The target was the single-stranded DNA-binding protein of Cryobacterium. Its binding site lay across a set of strands and their adjoining loops.

Target sequence: MIRPSHRRFSPIALHTQQSLSGFIASDPQQTVTENGDTRFYVRVGQPHFRHEYSGSFTALEPTFHDLVAYRATAERALARFAKGDSFVAEGYVRTFQVERDGEAIQRKEFVAKKIGHDLSRTNYQVDRTHRAGADIEVEHEAEAAHAGSRR

Starting minibinder, 66 residues: QKRLSKEEIYELALKFAEEEKDENGLTENEVKKLAKYARKMAIQSEGYTERFVRPLVLFIIDAFLQ

Computed backbone of the complex, before any changes:
Amino acid sequence: MIRPSHRRFSPIALHTQQSLSGFIASDPQQTVTENGDTRFYVRVGQPHFRHEYSGSFTALEPTFHDLVAYRATAERALARFAKGDSFVAEGYVRTFQVERDGEAIQRKEFVAKKIGHDLSRTNYQVDRTHRAGADIEVEHEAEAAHAGSRR
Amino acid sequence: QKRLSKEEIYELALKFAEEEKDENGLTENEVKKLAKYARKMAIQSEGYTERFVRPLVLFIIDAFLQ
Repeated sequence: MIRPSHRRFSPIALHTQQSLSGFIASDPQQTVTENGDTRFYVRVGQPHFRHEYSGSFTALEPTFHDLVAYRATAERALARFAKGDSFVAEGYVRTFQVERDGEAIQRKEFVAKKIGHDLSRTNYQVDRTHRAGADIEVEHEAEAAHAGSRR
Repeated sequence: QKRLSKEEIYELALKFAEEEKDENGLTENEVKKLAKYARKMAIQSEGYTERFVRPLVLFIIDAFLQ
């Protein structure tokens, strides 16, 4: 048995990534990357407020941003998100440049590695039957209506 | 869905915010300001349907209360 003192490693840190929440401000678009990967693209919106000490508030200009996802995440998002939906996403901001009229313009987008509906205003059911019936197609219409996570 | 005018968007946003007023502890002045804000965001999103306006109002209220 090795002595306990050789175990003076730093604790494993809590692993996190960036998050983004907002609402879907455009109809989802499907595109294809140069490598043939499925791409999900939407505009997302965020309201901004500043609460004052007096108890009043200042409404600041809304902002809108690009959100993308790829491959399996994109395919699932295309099937499940619509304009007007509230969402939470985990991922990162990508910064890149495009040329417009001879000028390099910096652009930013959020790359969603994970995306879900925001539970605070979204009413849905979770289908947990995947393991039990994965290799059998069920012809029961009511169960098919449930399996799609419809409402 | 029917395309709403800008005036109709405000009237719906006000209605939806009024429905949420007491449960969320909003003042009447706050309801009016949030409804105007929702109209602005709806126009900027080209969301000219009731199907878009109602969830937008609810989202804005939640964001305001955070």

The binder's second and third helices covered a largely nonpolar surface formed by target Phe23, Pro47, Phe49, Phe57 and Pro62, with salt bridges to target Glu61 and Arg121. All structures and effects described here were computed, and none was confirmed by experiment. Each trial made replacements in the binder and was compared with the parent sequence, the best design up to that point.

## Trial 1

Replacing Asn24 with Tyr and Lys33 with Arg had a neutral predicted effect, and the parent sequence was kept. Position 24 had no steady target contact in either form. Arg33, long and positively charged like lysine, preserved both the packing against target Phe57 and the hydrogen bond to its backbone.

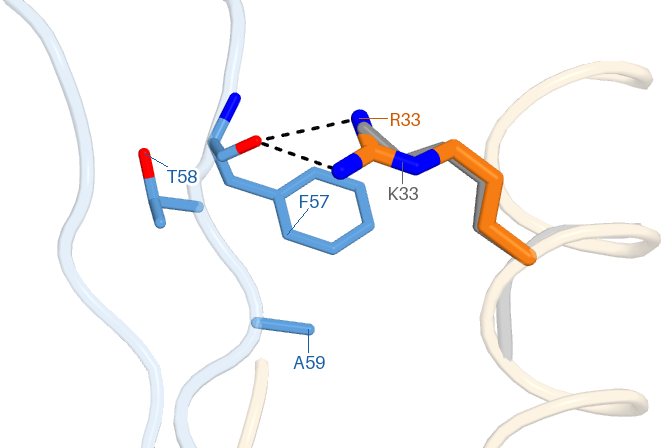
Binder Lys33 to Arg, with the old side chain gray, the new one orange, and target Phe57, Thr58 and Ala59 blue. Here and below, any dashes link polar atoms that lie close in one sampled model; the text goes by what most predictions agree on, which may be fewer bonds.

## Trial 2

For Tyr37 to Phe and Glu46 to Tyr, the predicted effect was strongly negative. Phe37 still lay against target Pro47, Phe49, Ala59 and Pro62 but, lacking a hydroxyl, lost the hydrogen bonds to the backbone of target His48 and Leu60. Loop position 46 kept its backbone bond to target Lys83, so the missing hydroxyl was the likelier cause.

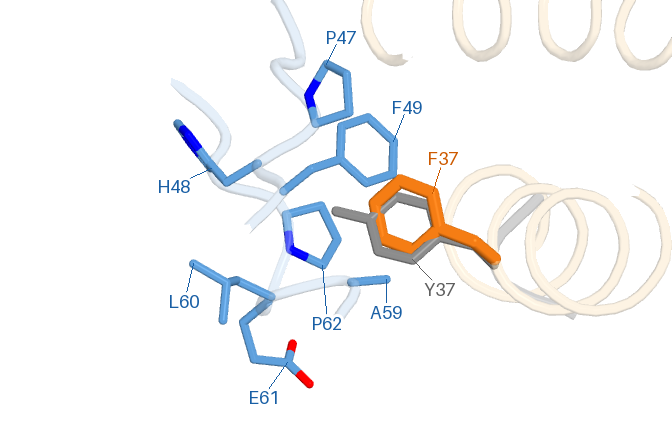
Binder Tyr37 to Phe, with target Pro47, His48, Phe49 and Leu60.

## Trial 3

Tyr37 to Gly with Phe59 to Tyr gave a strongly negative predicted effect. The binder could not be placed reliably, leaving no contacts to compare. Glycine removed the ring and hydroxyl at position 37 and may have loosened the second helix, but the share of Tyr59 remained unknown.

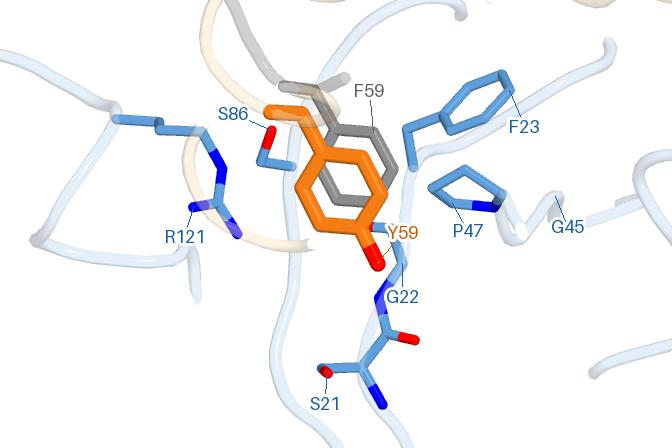
Binder Phe59 to Tyr, with target Gly22, Phe23 and Pro47.

## Trial 4

Met41 to Val and Pro55 to Leu had a positive predicted effect, and both entered the parent sequence. Val41 retained contact with target Phe23 and Pro62 but no longer reached target Pro47. Leu55 rested against target Gly84, which proline had only grazed. Nearby, binder Arg51 gained a hydrogen bond to the backbone of target Lys83 and a salt bridge to target Asp85. Removing proline may have steadied the third helix, although neither replacement was tested alone.

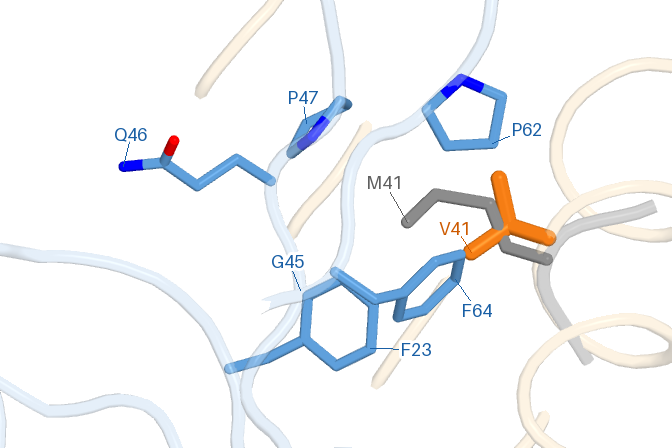
Binder Met41 to Val, with target Phe23, Pro47 and Pro62.

## Trial 5

The predicted effect of Phe52 to Leu and Asp62 to Glu was negative. Phe52 had touched target Phe23, Lys83 and Gly84, whereas the smaller leucine reached only the lysine. Glu62 stayed beside target Arg121 but lost the salt bridge, despite carrying the same charge as aspartate. Either loss could have mattered.

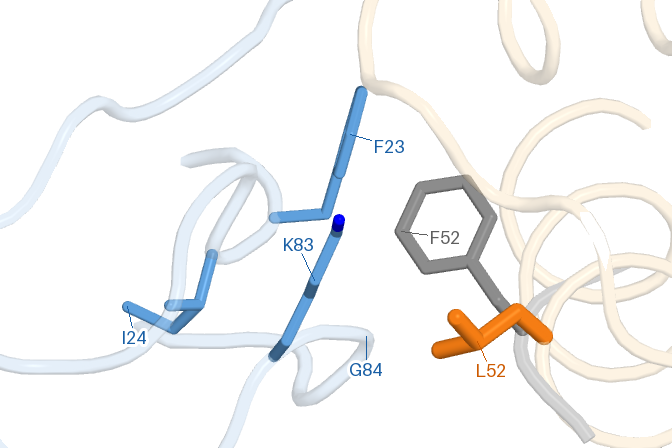
Binder Phe52 to Leu, with target Phe23, Lys83 and Gly84.

## Trial 6

Ser45 to Leu was paired with Phe64 to Tyr, and the predicted effect was strongly negative. Binder Tyr64 preserved the contacts with target Phe49, His51 and Phe57. Leu45 added packing against target Phe23, Ala25 and Phe64, but binder Glu46 lost its bond to target Lys83, and binder Phe52 parted from target Phe23. The larger leucine may have displaced its neighbours.

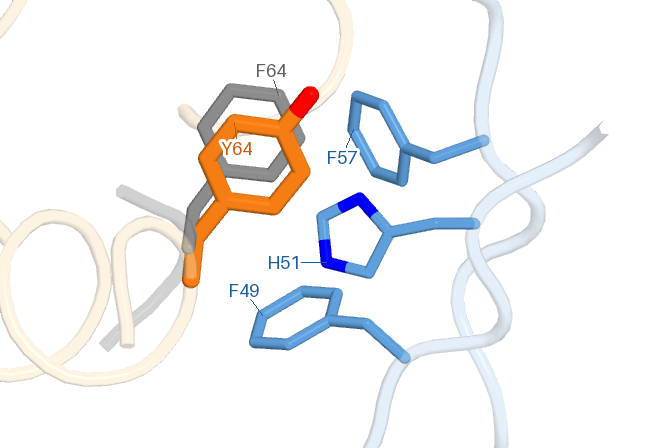
Binder Phe64 to Tyr, with target Phe49, His51 and Phe57.

## Trial 7

Glu46 to Thr and Leu55 to Trp produced a large negative predicted effect. Thr46 maintained the backbone bond to target Lys83. Trp55 extended beyond target Gly84 to target Asp85, while binder Arg51 lost its hydrogen bond and salt bridge. The bulky indole may have crowded this edge of the site.

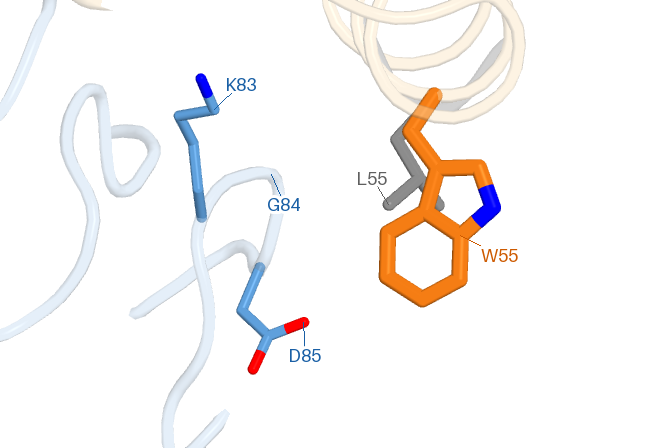
Binder Leu55 to Trp, with target Lys83, Gly84 and Asp85.

## Trial 8

With Gly47 to Tyr and Leu55 to Lys, the predicted effect was strongly negative. Tyr47 added packing and hydrogen bonds to the backbone of target Ile24 and Gly84, and Lys55 formed a salt bridge with target Asp85. However, binder Arg51 lost its polar contacts and binder Phe52 left target Phe23. The new interactions may not have repaid these losses or the removal of a flexible loop glycine.

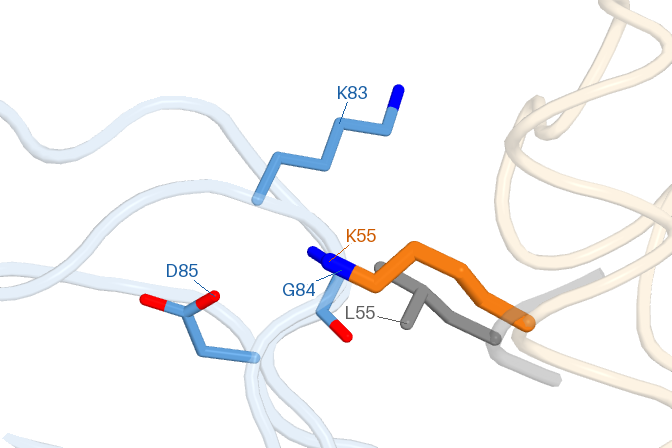
Binder Leu55 to Lys, with target Lys83, Gly84 and Asp85.

## Trial 9

Gly47 to Glu together with Phe52 to Trp had a strongly negative predicted effect. Trp52 kept the same partners as phenylalanine, and Glu47 formed a salt bridge with target Lys83. Yet binder Ser45, Glu46 and Arg51 all lost their hydrogen bonds to that lysine, suggesting that the loop had shifted unfavourably.

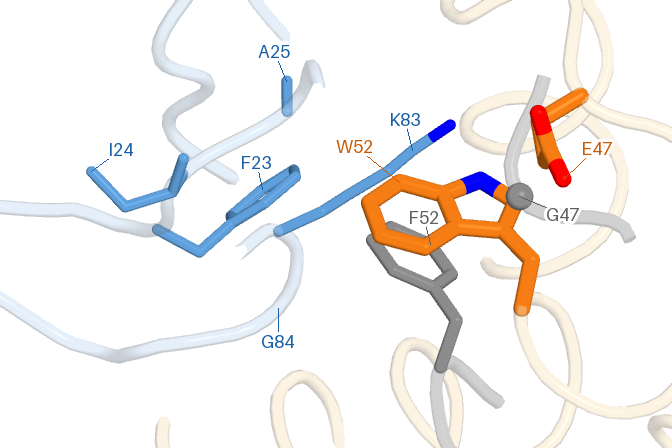
Binder Phe52 to Trp and Gly47 to Glu, with target Phe23, Lys83 and Gly84.

## Trial 10

For Gln44 to Val and Phe59 to Leu, the predicted effect was large and negative. Val44 still met target Phe64, and Leu59 retained all the partners of phenylalanine, including target Gly22, Phe23 and Pro47. The contacts did not explain the result, though a flat ring might fit better at position 59, and valine generally suits helices less well than glutamine.

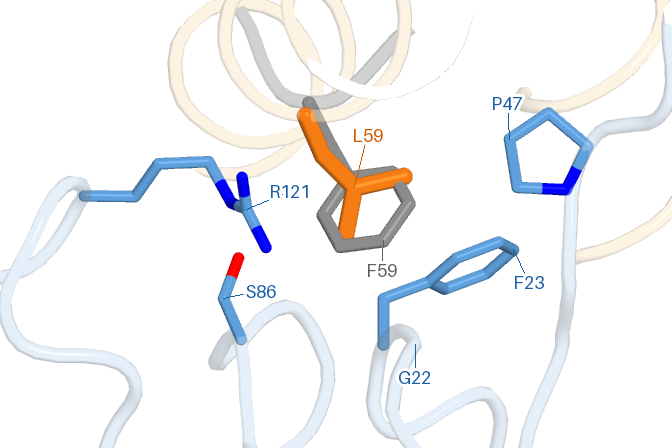
Binder Phe59 to Leu, with target Gly22, Phe23 and Pro47.

## Trial 11

Lys40 to Arg and Leu55 to Phe were neutral in predicted effect, so the parent sequence stood. Arg40 conserved the salt bridge to target Glu61 and touched target Pro62, while Phe55 spread across target Phe23, Gly84 and Asp85. Binder Arg51 again lost its polar contacts, implying that they were dispensable or that new contacts compensated.

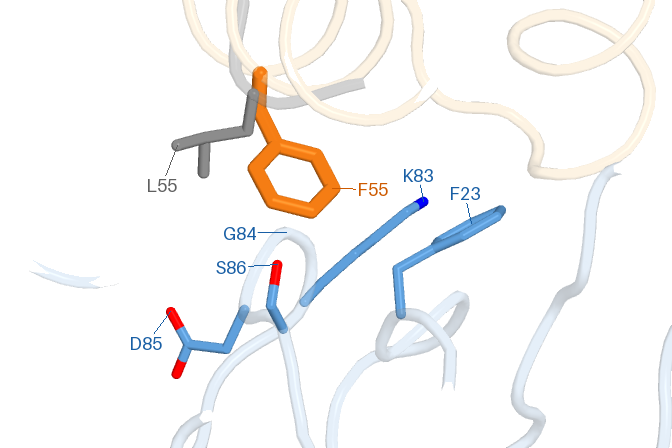
Binder Leu55 to Phe, with target Phe23, Gly84 and Asp85.

## Trial 12

The predicted effect of Phe59 to Gln with Asp62 to Tyr was negative. Gln59 kept only target Phe23 from the broad patch that the ring had covered. Tyr62 lay against target Ser120 and Arg121 but had no charge to sustain the salt bridge. Both losses plausibly contributed.

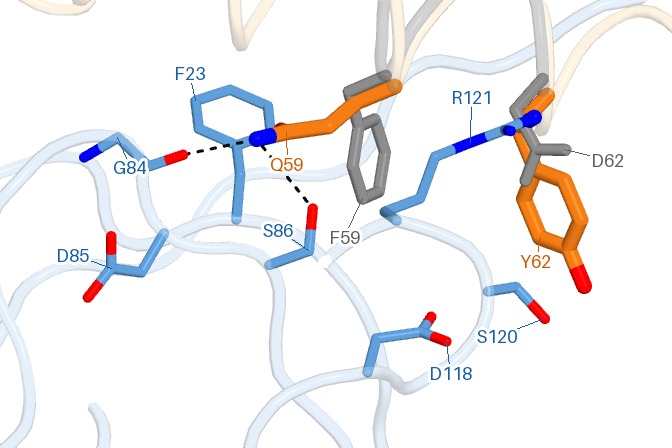
Binder Phe59 to Gln and Asp62 to Tyr, with target Phe23, Ser120 and Arg121.

## Trial 13

Glu30 to Leu and Phe52 to Ile gave a strongly negative predicted effect. In the parent sequence, Glu30 had touched target Phe57, and Phe52 had spanned target Phe23, Lys83 and Gly84. No dependable arrangement of the new complex emerged, so the cause remained uncertain.

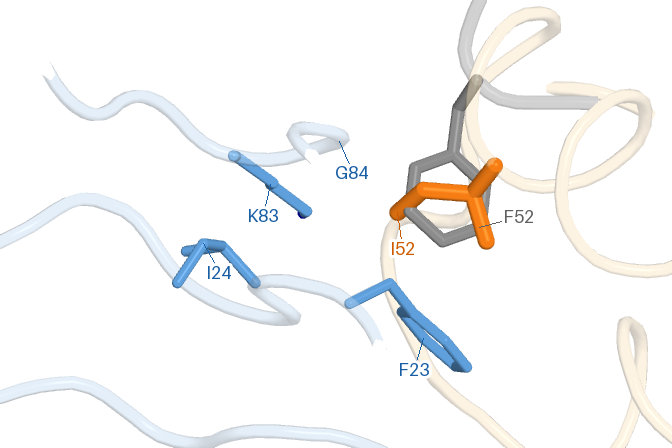
Binder Phe52 to Ile, with target Phe23, Lys83 and Gly84.

## Trial 14

When Arg51 to Asn accompanied Leu55 to Thr, the predicted effect was negative. The short, uncharged Asn51 gave up the bonds to target Lys83 and Asp85, and Thr55 only brushed target Gly84. Unlike in trial 11, no added packing was available to offset the loss.

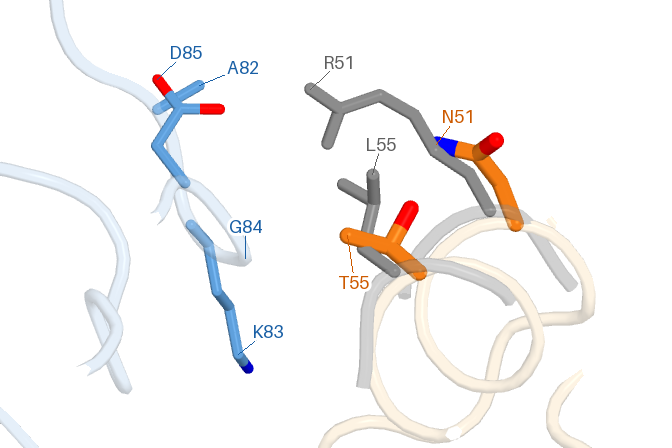
Binder Leu55 to Thr and Arg51 to Asn, with target Lys83, Gly84 and Asp85.

## Trial 15

Leu58 to Gly with Phe59 to His gave a positive predicted effect, and the pair was carried forward. His59 kept a flat ring against target Gly22, Phe23 and Pro47 while adding a hydrogen bond to target Ser86. Leu58 had lacked a steady contact, whereas the Gly58 backbone bonded to target Arg121. Binder Glu20 also gained a salt bridge to that arginine, binder Ile60 met target Pro47, and binder Asp62 bonded to target Ser120. Together, the replacements appeared to suit this polar margin better.

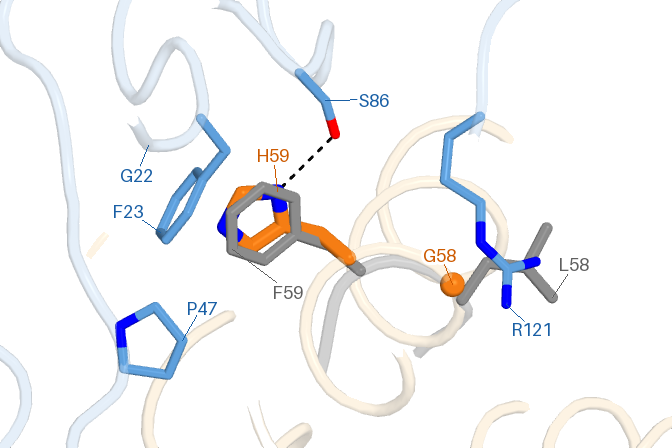
Binder Phe59 to His and Leu58 to Gly, with target Phe23, Ser86 and Arg121.

## Trial 16

For Ser45 to Leu and His59 to Gln, the predicted effect was strongly negative. Gln59 lost the hydrogen bond to target Ser86 and the packing against target Gly22 and Pro47. As in trial 6, Leu45 gained nonpolar contacts while binder Glu46 lost its bond to target Lys83. Either replacement could have been responsible.

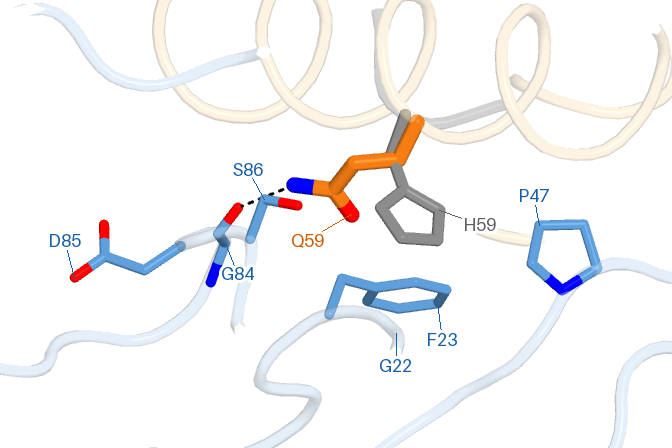
Binder His59 to Gln, with target Gly22, Phe23, Pro47 and Ser86.

## The resulting design

The best design came from trial 15 and combined Met41 to Val, Pro55 to Leu, Leu58 to Gly and Phe59 to His. Relative to the start, the predicted effect was strongly positive, and the interface was modelled with confidence.

Final sequence: QKRLSKEEIYELALKFAEEEKDENGLTENEVKKLAKYARKVAIQSEGYTERFVRLLVGHIIDAFLQ

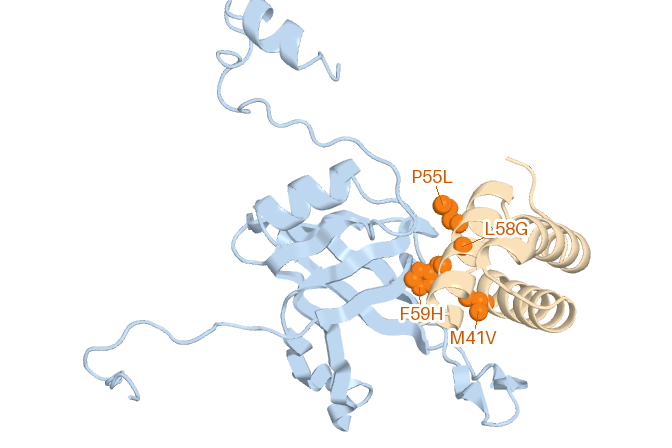
The final complex, with the target pale blue, the binder pale orange and side chains that differ from the start as orange spheres.

The predictions favoured a binder whose rings combined packing with hydrogen bonding: Tyr37 reaching the backbone of target His48 and Leu60, and His59, alongside Gly58, reaching target Ser86. The best design also kept binder Phe52 and Val41 against target Phe23, and binder Phe64 against target Phe49 and Phe57. Leucine suited binder position 55 beside target Gly84, with phenylalanine apparently tolerated. Complementary charges completed the interface, notably binder Asp62 facing target Arg121 and lysine or arginine at position 40 facing target Glu61.

Because replacements came in pairs, individual preferences remained inferences. The predictions disfavoured designs that removed the Tyr37 hydroxyl, placed nonaromatic residues at binder positions 52 or 59, or put tryptophan or a polar residue at position 55. They also favoured keeping binder Ser45 and Gly47 small, since the contacts gained by larger residues came with the loss of existing hydrogen bonds to target Lys83.